Our starting design is a minibinder of two helices joined by a loop, and it sits with both helices against a recombinase family protein from Vagococcus allomyrinae.

The target's sequence: MIGYSYYLSLTDKRKLEAAGCELIVSGKKELTEFESFKHFLAEYGHENIVLVSLESIGKKYTLLQLGTVITEIVERDISVQFIDLCLWDETEINHYYSVILALVERERAASRQRVIDGLDRVRKKGVQQGRPPVDQGIITSIRQCYEKERMSMRAIADKFNVSVGTVHKYSKEL

The binder's starting sequence: ADEFYEQYKELRKDFLEKVDKYLDDIRDDDDDPDDEDYQENLKDLLKILKSYISEIRELRRAAA

Co-folded model of the target and the binder:
């Protein structure tokens, strides 16, 4: 078994050793996180690979990049085990991959539509991009919940049906 | 069986609503992997996905 982590902490090294990894490979720091993992799969894709989690690939990649990696794992039938998913069987792991790839395809379709809408804007009067902007009343309520009620960003996100990233954006101190 | 199907439908509906929210926000962050908000949204999306699969696992085991 061959372990991988782009950022190899002592804790993660011990987990990979306990899982039975004879070799543990860290990321190639001259490469991006995505490129380093693809290089690793090119070299070790025929082995039994162990990751602590998907975060072992890195901290700075896109959903589309992740989809490329998952597609390669599935199409090459690469043996990958996740320590954080050790209770999941092969069917559950395959379901996990399938849902990721479905989300990736939704994002690819949306990205293609943004290019089309951009070209249409050049030929016509400006058209608002994507979804409508967040209402100012909601922005004010988000700030009040954060500042005065001391609600967590996740609790605020659920209350106003927006993402945590949206809450973070409008609750940041200036 | 009927209970499982109704519970599964509710889980899937809740998951898809959460997913649409986070995908919209990922798009608003210009798909920039160096953006701290993008990475937080992507991390939360993957966490929601793991929760969804875990809830289906528990639902299947309860129906068995």
């Amino acid at each position: 078994m061959i372990g991988y982590s782009y950022y190899l902490s002592l804790t993660d090294k011990r987990k990979l050793e306990a899982a039975g990894c004879e070799l543990i490979v860290s990321g190639k720091k001259e490469l991006t996180e995505f490129e380093s993992f693809k290089h690793f799969l090119a070299e070790y894709g025929h082995e039994n690979i162990v990751l602590v989690s998907l975060e072992s690939i890195g901290k700075k990649y896109t959903l589309l990049q992740l989809g490329t990696v998952i597609t390669e794992i599935v199409e090459r039938d690469i043996s990958v085990q996740f320590i954080d998913l050790c209770l999941w069987d092969e069917t559950e792991i395959n379901h996990y991959y399938s849902v990721i790839l479905a989300l990736v395809e939704r994002e690819r379709a949306a990205s293609r539509q943004r290019v089309i809408d951009g070209l249409d804007r050049v030929r016509k009067k400006g058209v608002q991009q994507g979804r409508p902007p967040v209402d100012q009343g909601i922005i004010t309520s988000i700030r009040q919940c954060y500042e005065k009620e001391r609600m967590s960003m996740r609790a605020i996100a659920d209350k106003f049906n927006v993402s945590v990233g949206t809450v973070h954006k409008y609750s940041k101190e200036l | 069986a009927d209970e499982f199907y109704e519970q599964y439908k509710e889980l899937r509906k809740d998951f898809l609503e959460k997913v649409d929210k986070y995908l919209d926000d990922i798009r608003d962050d210009d798909d920039d992997p160096d953006d701290e908000d993008y990475q937080e949204n992507l991390k939360d999306l993957l966490k929601i996905l793991k929760s969804y699969i875990s809830e289906i696992r528990e639902l299947r085991r309860a129906a068995a």

The first helix rests on the target's Val99 and Leu103 and forms salt bridges with its Arg106 and Glu107. The second runs along a largely hydrophobic stretch, from target Tyr61 to Trp88. All the structures and binding effects here are predicted by computation, and none is measured. We compare each mutant with the reference, meaning the best design so far.

We begin with Leu45Glu and Leu49Pro, whose predicted affinity is far lower than the reference's. These second-helix leucines cover target Leu103, Tyr96, Val99 and Ile100, and the mutant cannot be placed reliably. A charge against a greasy surface and a proline within a helix are both plausible causes.

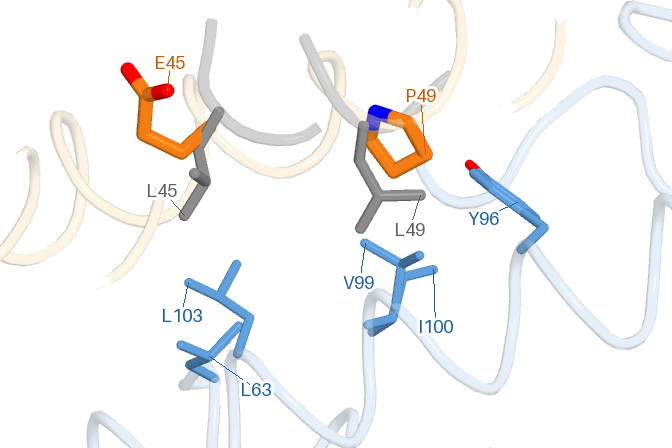
Leu45Glu and Leu49Pro near target Tyr96, Val99 and Leu103, with old side chains gray, new ones orange and target residues blue. Dashes in these pictures mark polar contacts in a single prediction; only those that persist from model to model count as bonds in the text.

The modelled outcome of Arg27Thr, Leu42His, Asp44Glu and Arg61Ala is a loss, with a shifted pose. In the first helix, position 27 trades its salt bridge with target Glu107 for contact with Arg114. In the second, Leu42 lies on target Tyr61, Thr62 and Leu63, while the more polar histidine keeps only Tyr61. Either change could hurt; positions 44 and 61 make no lasting contact.

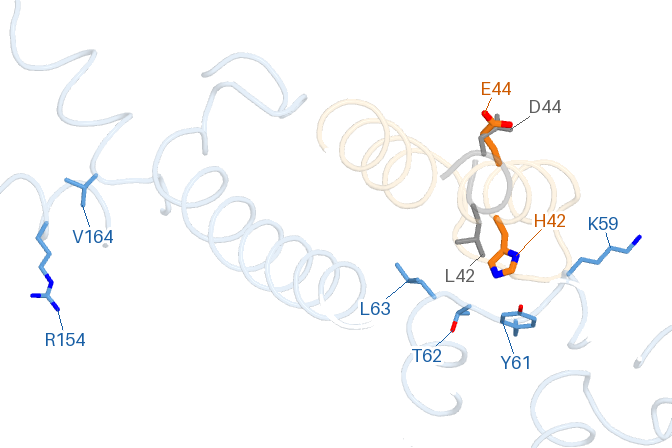
Leu42His and Asp44Glu with target Tyr61, Thr62, Leu63 and Arg154.

Next to the reference, the Glu40Phe and Ile53Pro mutant is predicted to bind far worse, and it finds no dependable pose. Both sites are in the second helix, where Glu40 has no steady partner but Ile53 nestles against target Trp88, His95 and Tyr96. Proline lacks the backbone hydrogen a helix needs, making it the likelier culprit.

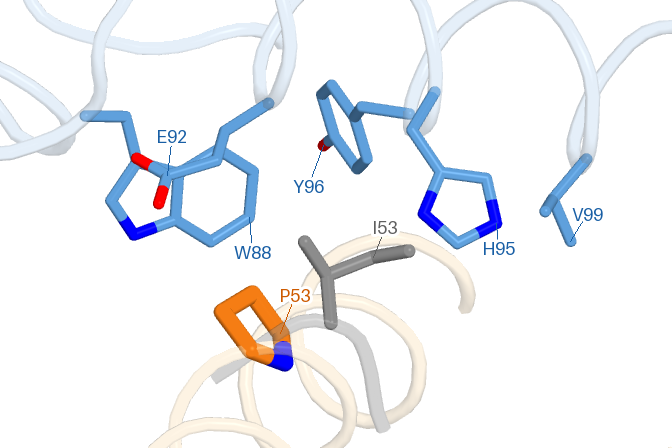
Ile53Pro, laid onto the earlier design's pose, by target Trp88, His95 and Tyr96.

Once Leu49Val is made, the binder is expected to grip more tightly. Valine keeps target Tyr96 and Val99 and lets go of Ile100, which the binder's Leu46 picks up. Perhaps the shorter side chain lets the second helix settle more comfortably. This mutant becomes the reference.

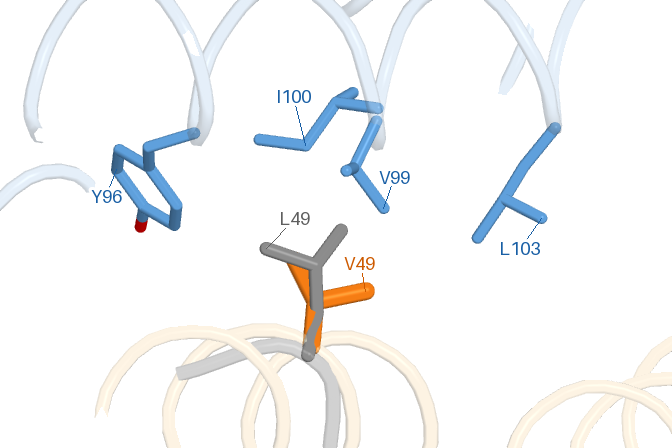
Leu49Val among target Tyr96, Val99, Ile100 and Leu103.

With Tyr38Phe and Lys50Ala, both in the second helix, computed affinity is far lower. Tyr38 leans on target Thr62 and hydrogen-bonds to the Leu63 backbone; phenylalanine, lacking the hydroxyl, only grazes that area. Lys50 pairs with target Asp84 and lays its chain on Trp88 and Tyr96, which alanine can hardly reach. We cannot apportion the loss.

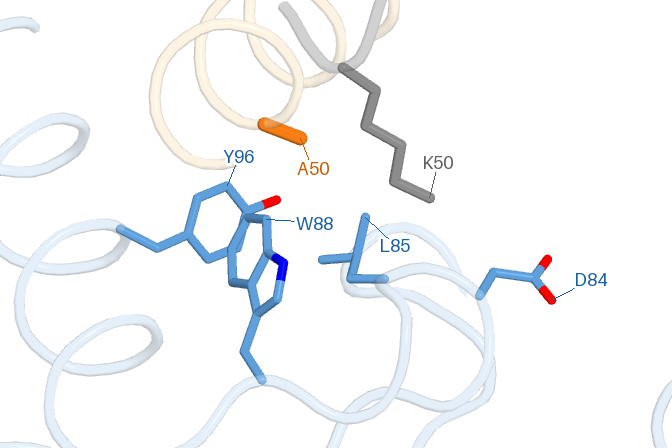
Lys50Ala beside target Asp84, Trp88 and Tyr96.

For Arg12Tyr with Lys50Trp, the predicted outcome is a large loss. Position 12, in the first helix, gives up only a faint touch on target Leu174. Trp50 lies against target Leu85 and Trp88 but loses Tyr96 and the Asp84 salt bridge, suggesting that bulk cannot stand in for the charge.

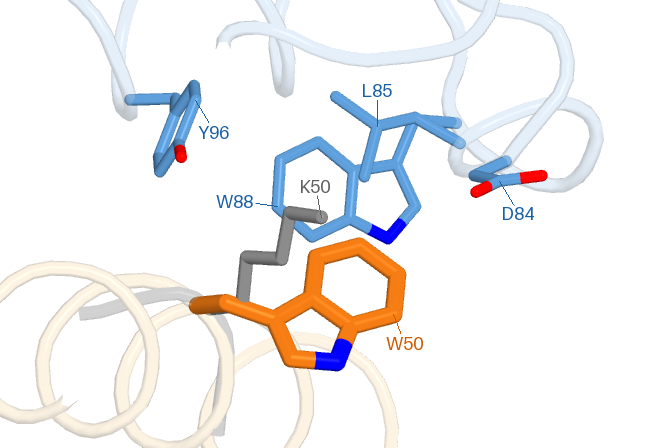
Lys50Trp, with the old binder laid onto the new pose, near target Asp84, Leu85 and Trp88.

The mutant carrying Tyr8Asp, Leu16Val, Asp31Pro and Tyr38Met is modelled to bind worse, in an altered pose. The two first-helix substitutions forfeit contact with target Leu174. In the loop, Pro31 removes a negative charge near target Glu107 and touches Thr62. Met38 keeps Thr62 but cannot make tyrosine's hydrogen bond to Leu63, one possible contributor among several.

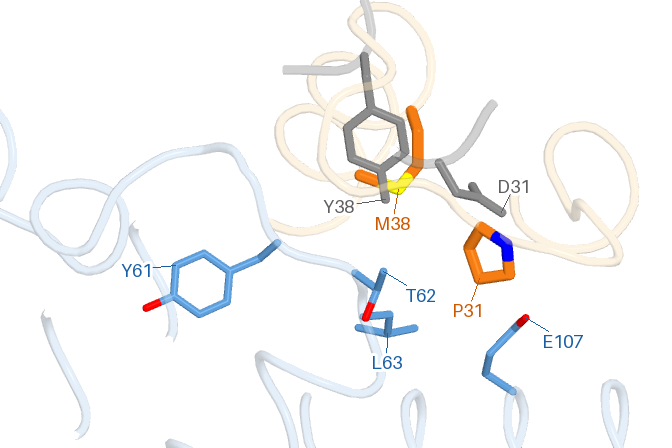
Tyr38Met and Asp31Pro by target Thr62, Leu63 and Glu107.

Make Asp30Gly in the loop and Lys47Arg in the second helix, and the predicted grip tightens. Neither position holds the target steadily, before or after. Elsewhere, the binder's Lys50 gains a salt bridge to target Glu55 and its Leu42 regains Tyr61, while its Gln39 loses Lys60 and Tyr61. The contacts offer no clear explanation. Both substitutions join the reference.

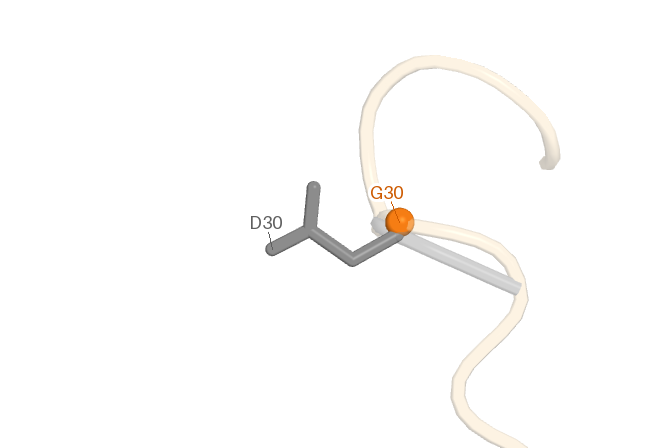
Asp30Gly, with the old binder laid onto the new pose and no target residue near enough to draw.

Leu23Met with Asp31Ser gives similar predicted affinity. On the first helix, the longer methionine extends from target Arg106 to Leu63, Leu103 and Glu107, and serine removes the loop's like charge near Glu107. But the binder's Val19 comes off target Leu103, among other losses, so the effects may cancel. We keep the reference.

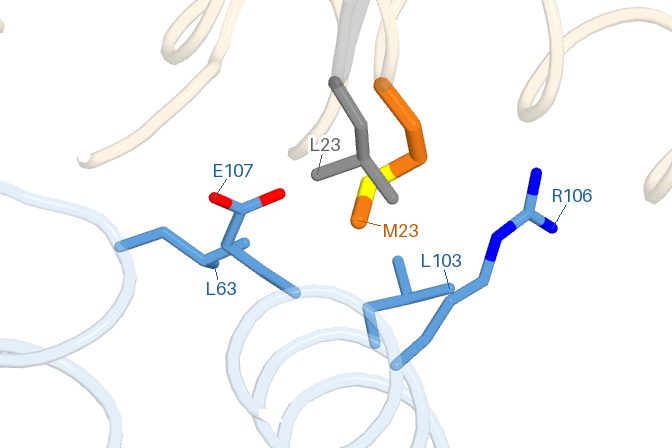
Leu23Met with target Leu63, Leu103, Arg106 and Glu107.

The computed outcome of Asp44Ile is essentially no change. Neither side chain engages the target steadily from this spot on the second helix, so the added hydrophobic surface presumably has nothing to cover.

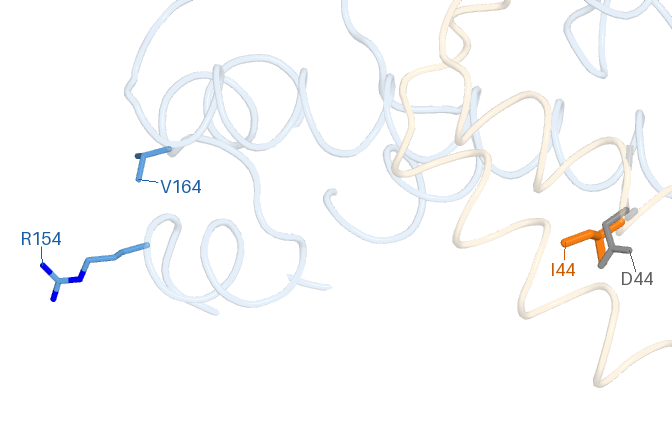
Asp44Ile near target Arg154 and Val164.

Beside the reference, Asp20Glu is predicted to bind about equally well. Both acids reach from the first helix to form a salt bridge with target Arg106, which apparently accepts either length.

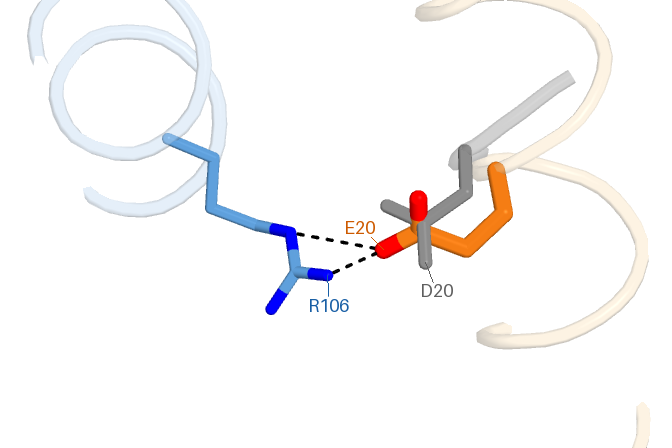
Asp20Glu and target Arg106.

With Ile26Val, Asp29Tyr, Asp31Ser and Arg61Lys in place, the modelled grip is tighter, and the pose moves. Two previously idle first-helix positions engage: Val26 meets target Glu107 and Ala110, and Tyr29 lies on Gly130, Arg131 and Pro132. Ser31 replaces a likely repulsion from target Glu107 with a hydrogen bond, and the binder's Tyr22 now bonds to that glutamate too. Position 61 stays out of contact, while binder Asp20 and Arg27 lose their salt bridges. Since Asp31Ser brought no gain alongside Leu23Met, the credit belongs to the set, and all four go forward.

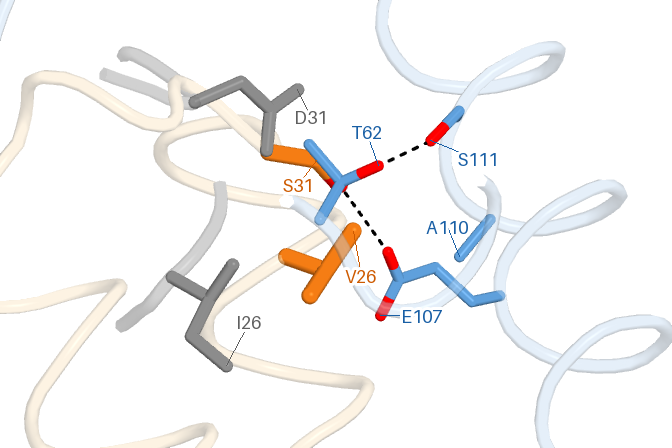
Asp31Ser and Ile26Val with target Thr62, Glu107, Ala110 and Ser111.

Ser31Leu with Glu40Ser has lower predicted affinity than this new reference. Leucine touches target Glu107 but cannot hydrogen-bond to it. Glu40, which in the new pose rests on target Gly165 and His168, gives way to a short serine that holds neither. Val26 of the binder also disengages, and any of these losses might matter.

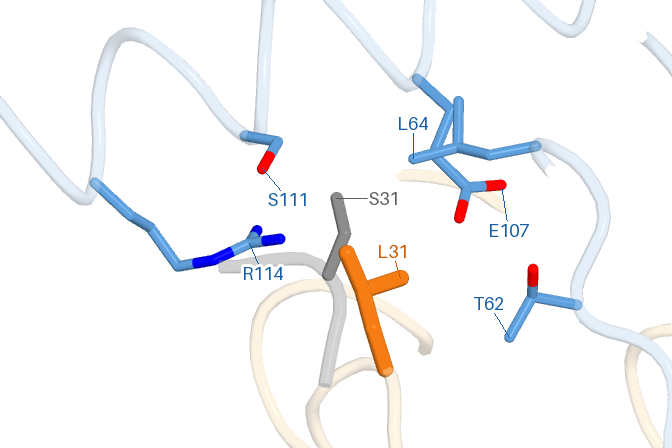
Ser31Leu near target Thr62, Glu107 and Arg114.

Ile53Val, by prediction, leaves engagement about unchanged. Valine still meets target Trp88, His95 and Tyr96, so this aromatic patch seems content with a slightly smaller branched side chain. The reference retains isoleucine.

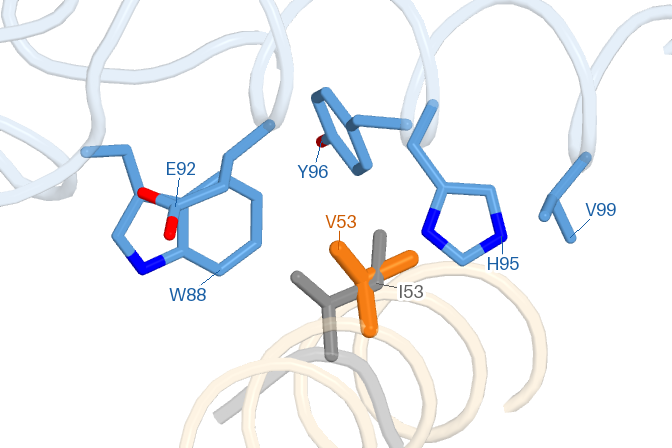
Ile53Val against target Trp88, His95 and Tyr96.

Compared with the reference, Tyr22His is expected to bind worse. Tyrosine lies against target Leu63 and Glu107 and hydrogen-bonds to the latter. Histidine keeps none of this, and binder Leu23 and Val26 also slip off Glu107. With only one substitution involved, we can infer that tyrosine's reach helps seat this part of the first helix.

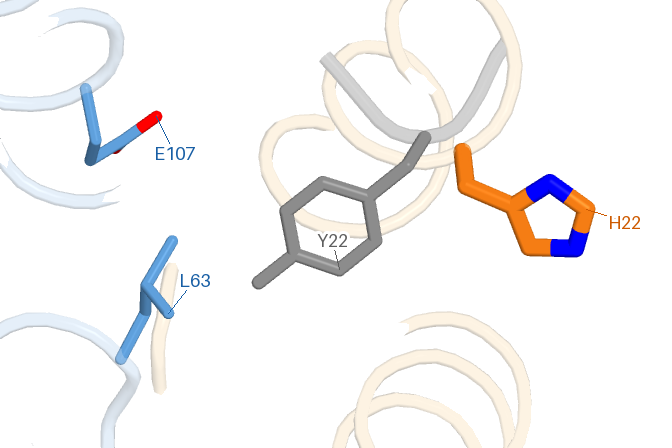
Tyr22His beside target Leu63 and Glu107.

After Arg27Lys, the binder is predicted to hold on about as tightly. Lysine keeps arginine's contact with target Ala110 and adds Gln113 and a backbone hydrogen bond with Arg114. The extra contacts bring no evident benefit, and the reference stands.

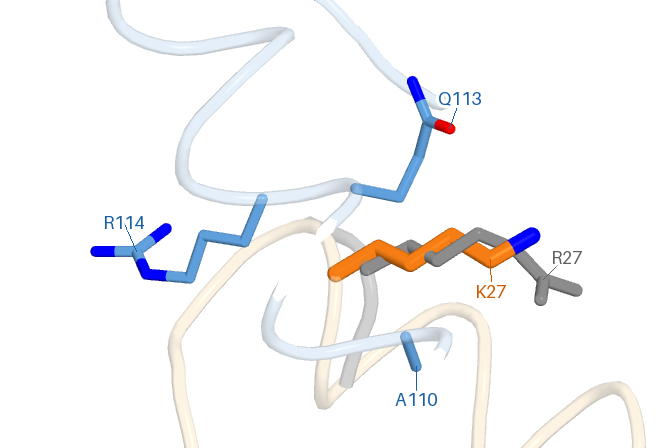
Arg27Lys with target Ala110, Gln113 and Arg114.

For Val19Ser, Leu23Val, Asp28Pro and Lys50Arg, computed affinity is lower and the pose changes. On the first helix, the smaller Ser19 and Val23 only brush the surface around target Leu103 and Glu107, and Pro28 loses a backbone hydrogen bond with Arg114. Arg50 keeps target Trp88 and Tyr96 but pairs with Glu55 instead of Asp84. Thinner packing may contribute, though no substitution is isolated.

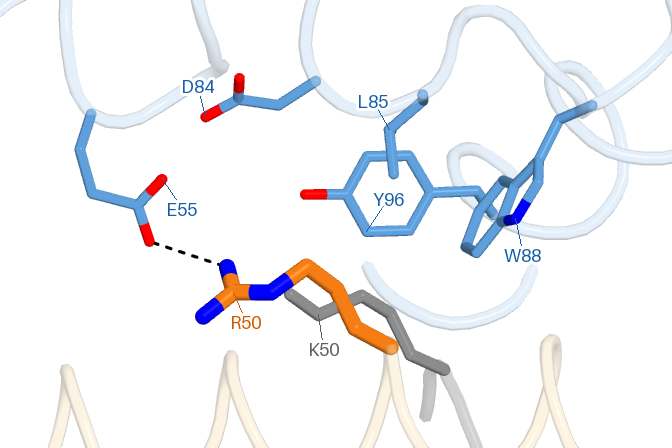
Lys50Arg among target Glu55, Asp84, Trp88 and Tyr96.

The predicted result of Lys18Ile, Val26Lys, Tyr38Phe and Asn41Val is a large loss, again with a displaced pose. Lys26 abandons valine's place on target Glu107 and Ala110. Phe38 keeps target Thr62 but loses the hydrogen bonds to Leu63 and Glu107. Positions 18 and 41, one on each helix, had little or no contact to lose. Suspicion falls on the long charged lysine and the missing hydroxyl.

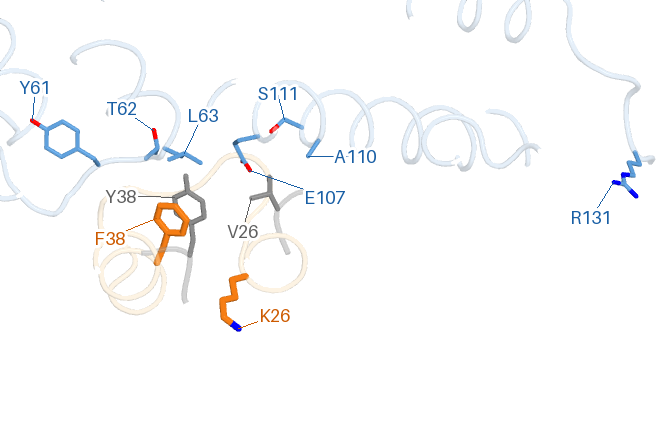
Tyr38Phe and Val26Lys near target Thr62, Leu63, Glu107 and Ala110.

The best design overall therefore carries Ile26Val, Asp29Tyr, Asp30Gly, Asp31Ser, Lys47Arg, Leu49Val and Arg61Lys. It is predicted to bind far better than the start, with a confidently modelled interface.

Its sequence: ADEFYEQYKELRKDFLEKVDKYLDDVRDYGSDPDDEDYQENLKDLLRIVKSYISEIRELRKAAA

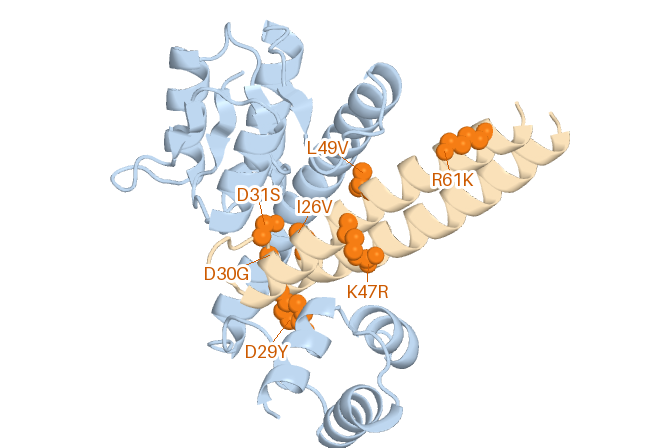
The final complex, with the target pale blue, the binder pale orange and side chains that differ from the start as orange spheres.

So what does this target want? The predictions favor an unbroken second helix with aliphatic side chains at binder positions 42, 45, 46, 49 and 53, covering the target from Tyr61 and Leu63 across to Tyr96 and Trp88. Valine is preferred to leucine at 49 and tolerated at 53. They favor lysine at 50, reaching target Asp84, although its replacements always came with other substitutions.

Around target Glu107, they favor neutral hydrogen-bond donors, namely the binder's Tyr22, Ser31 and Tyr38, with Tyr38 also bonding to the target's Leu63 backbone. The best design supports these with hydrophobic residues at 19, 23 and 26 and a tyrosine at 29. The clearest single change to avoid is histidine at 22. On the evidence of combined substitutions, the predictions also argue against proline in the second helix, a charge on its hydrophobic face, and removing the hydroxyl at 38.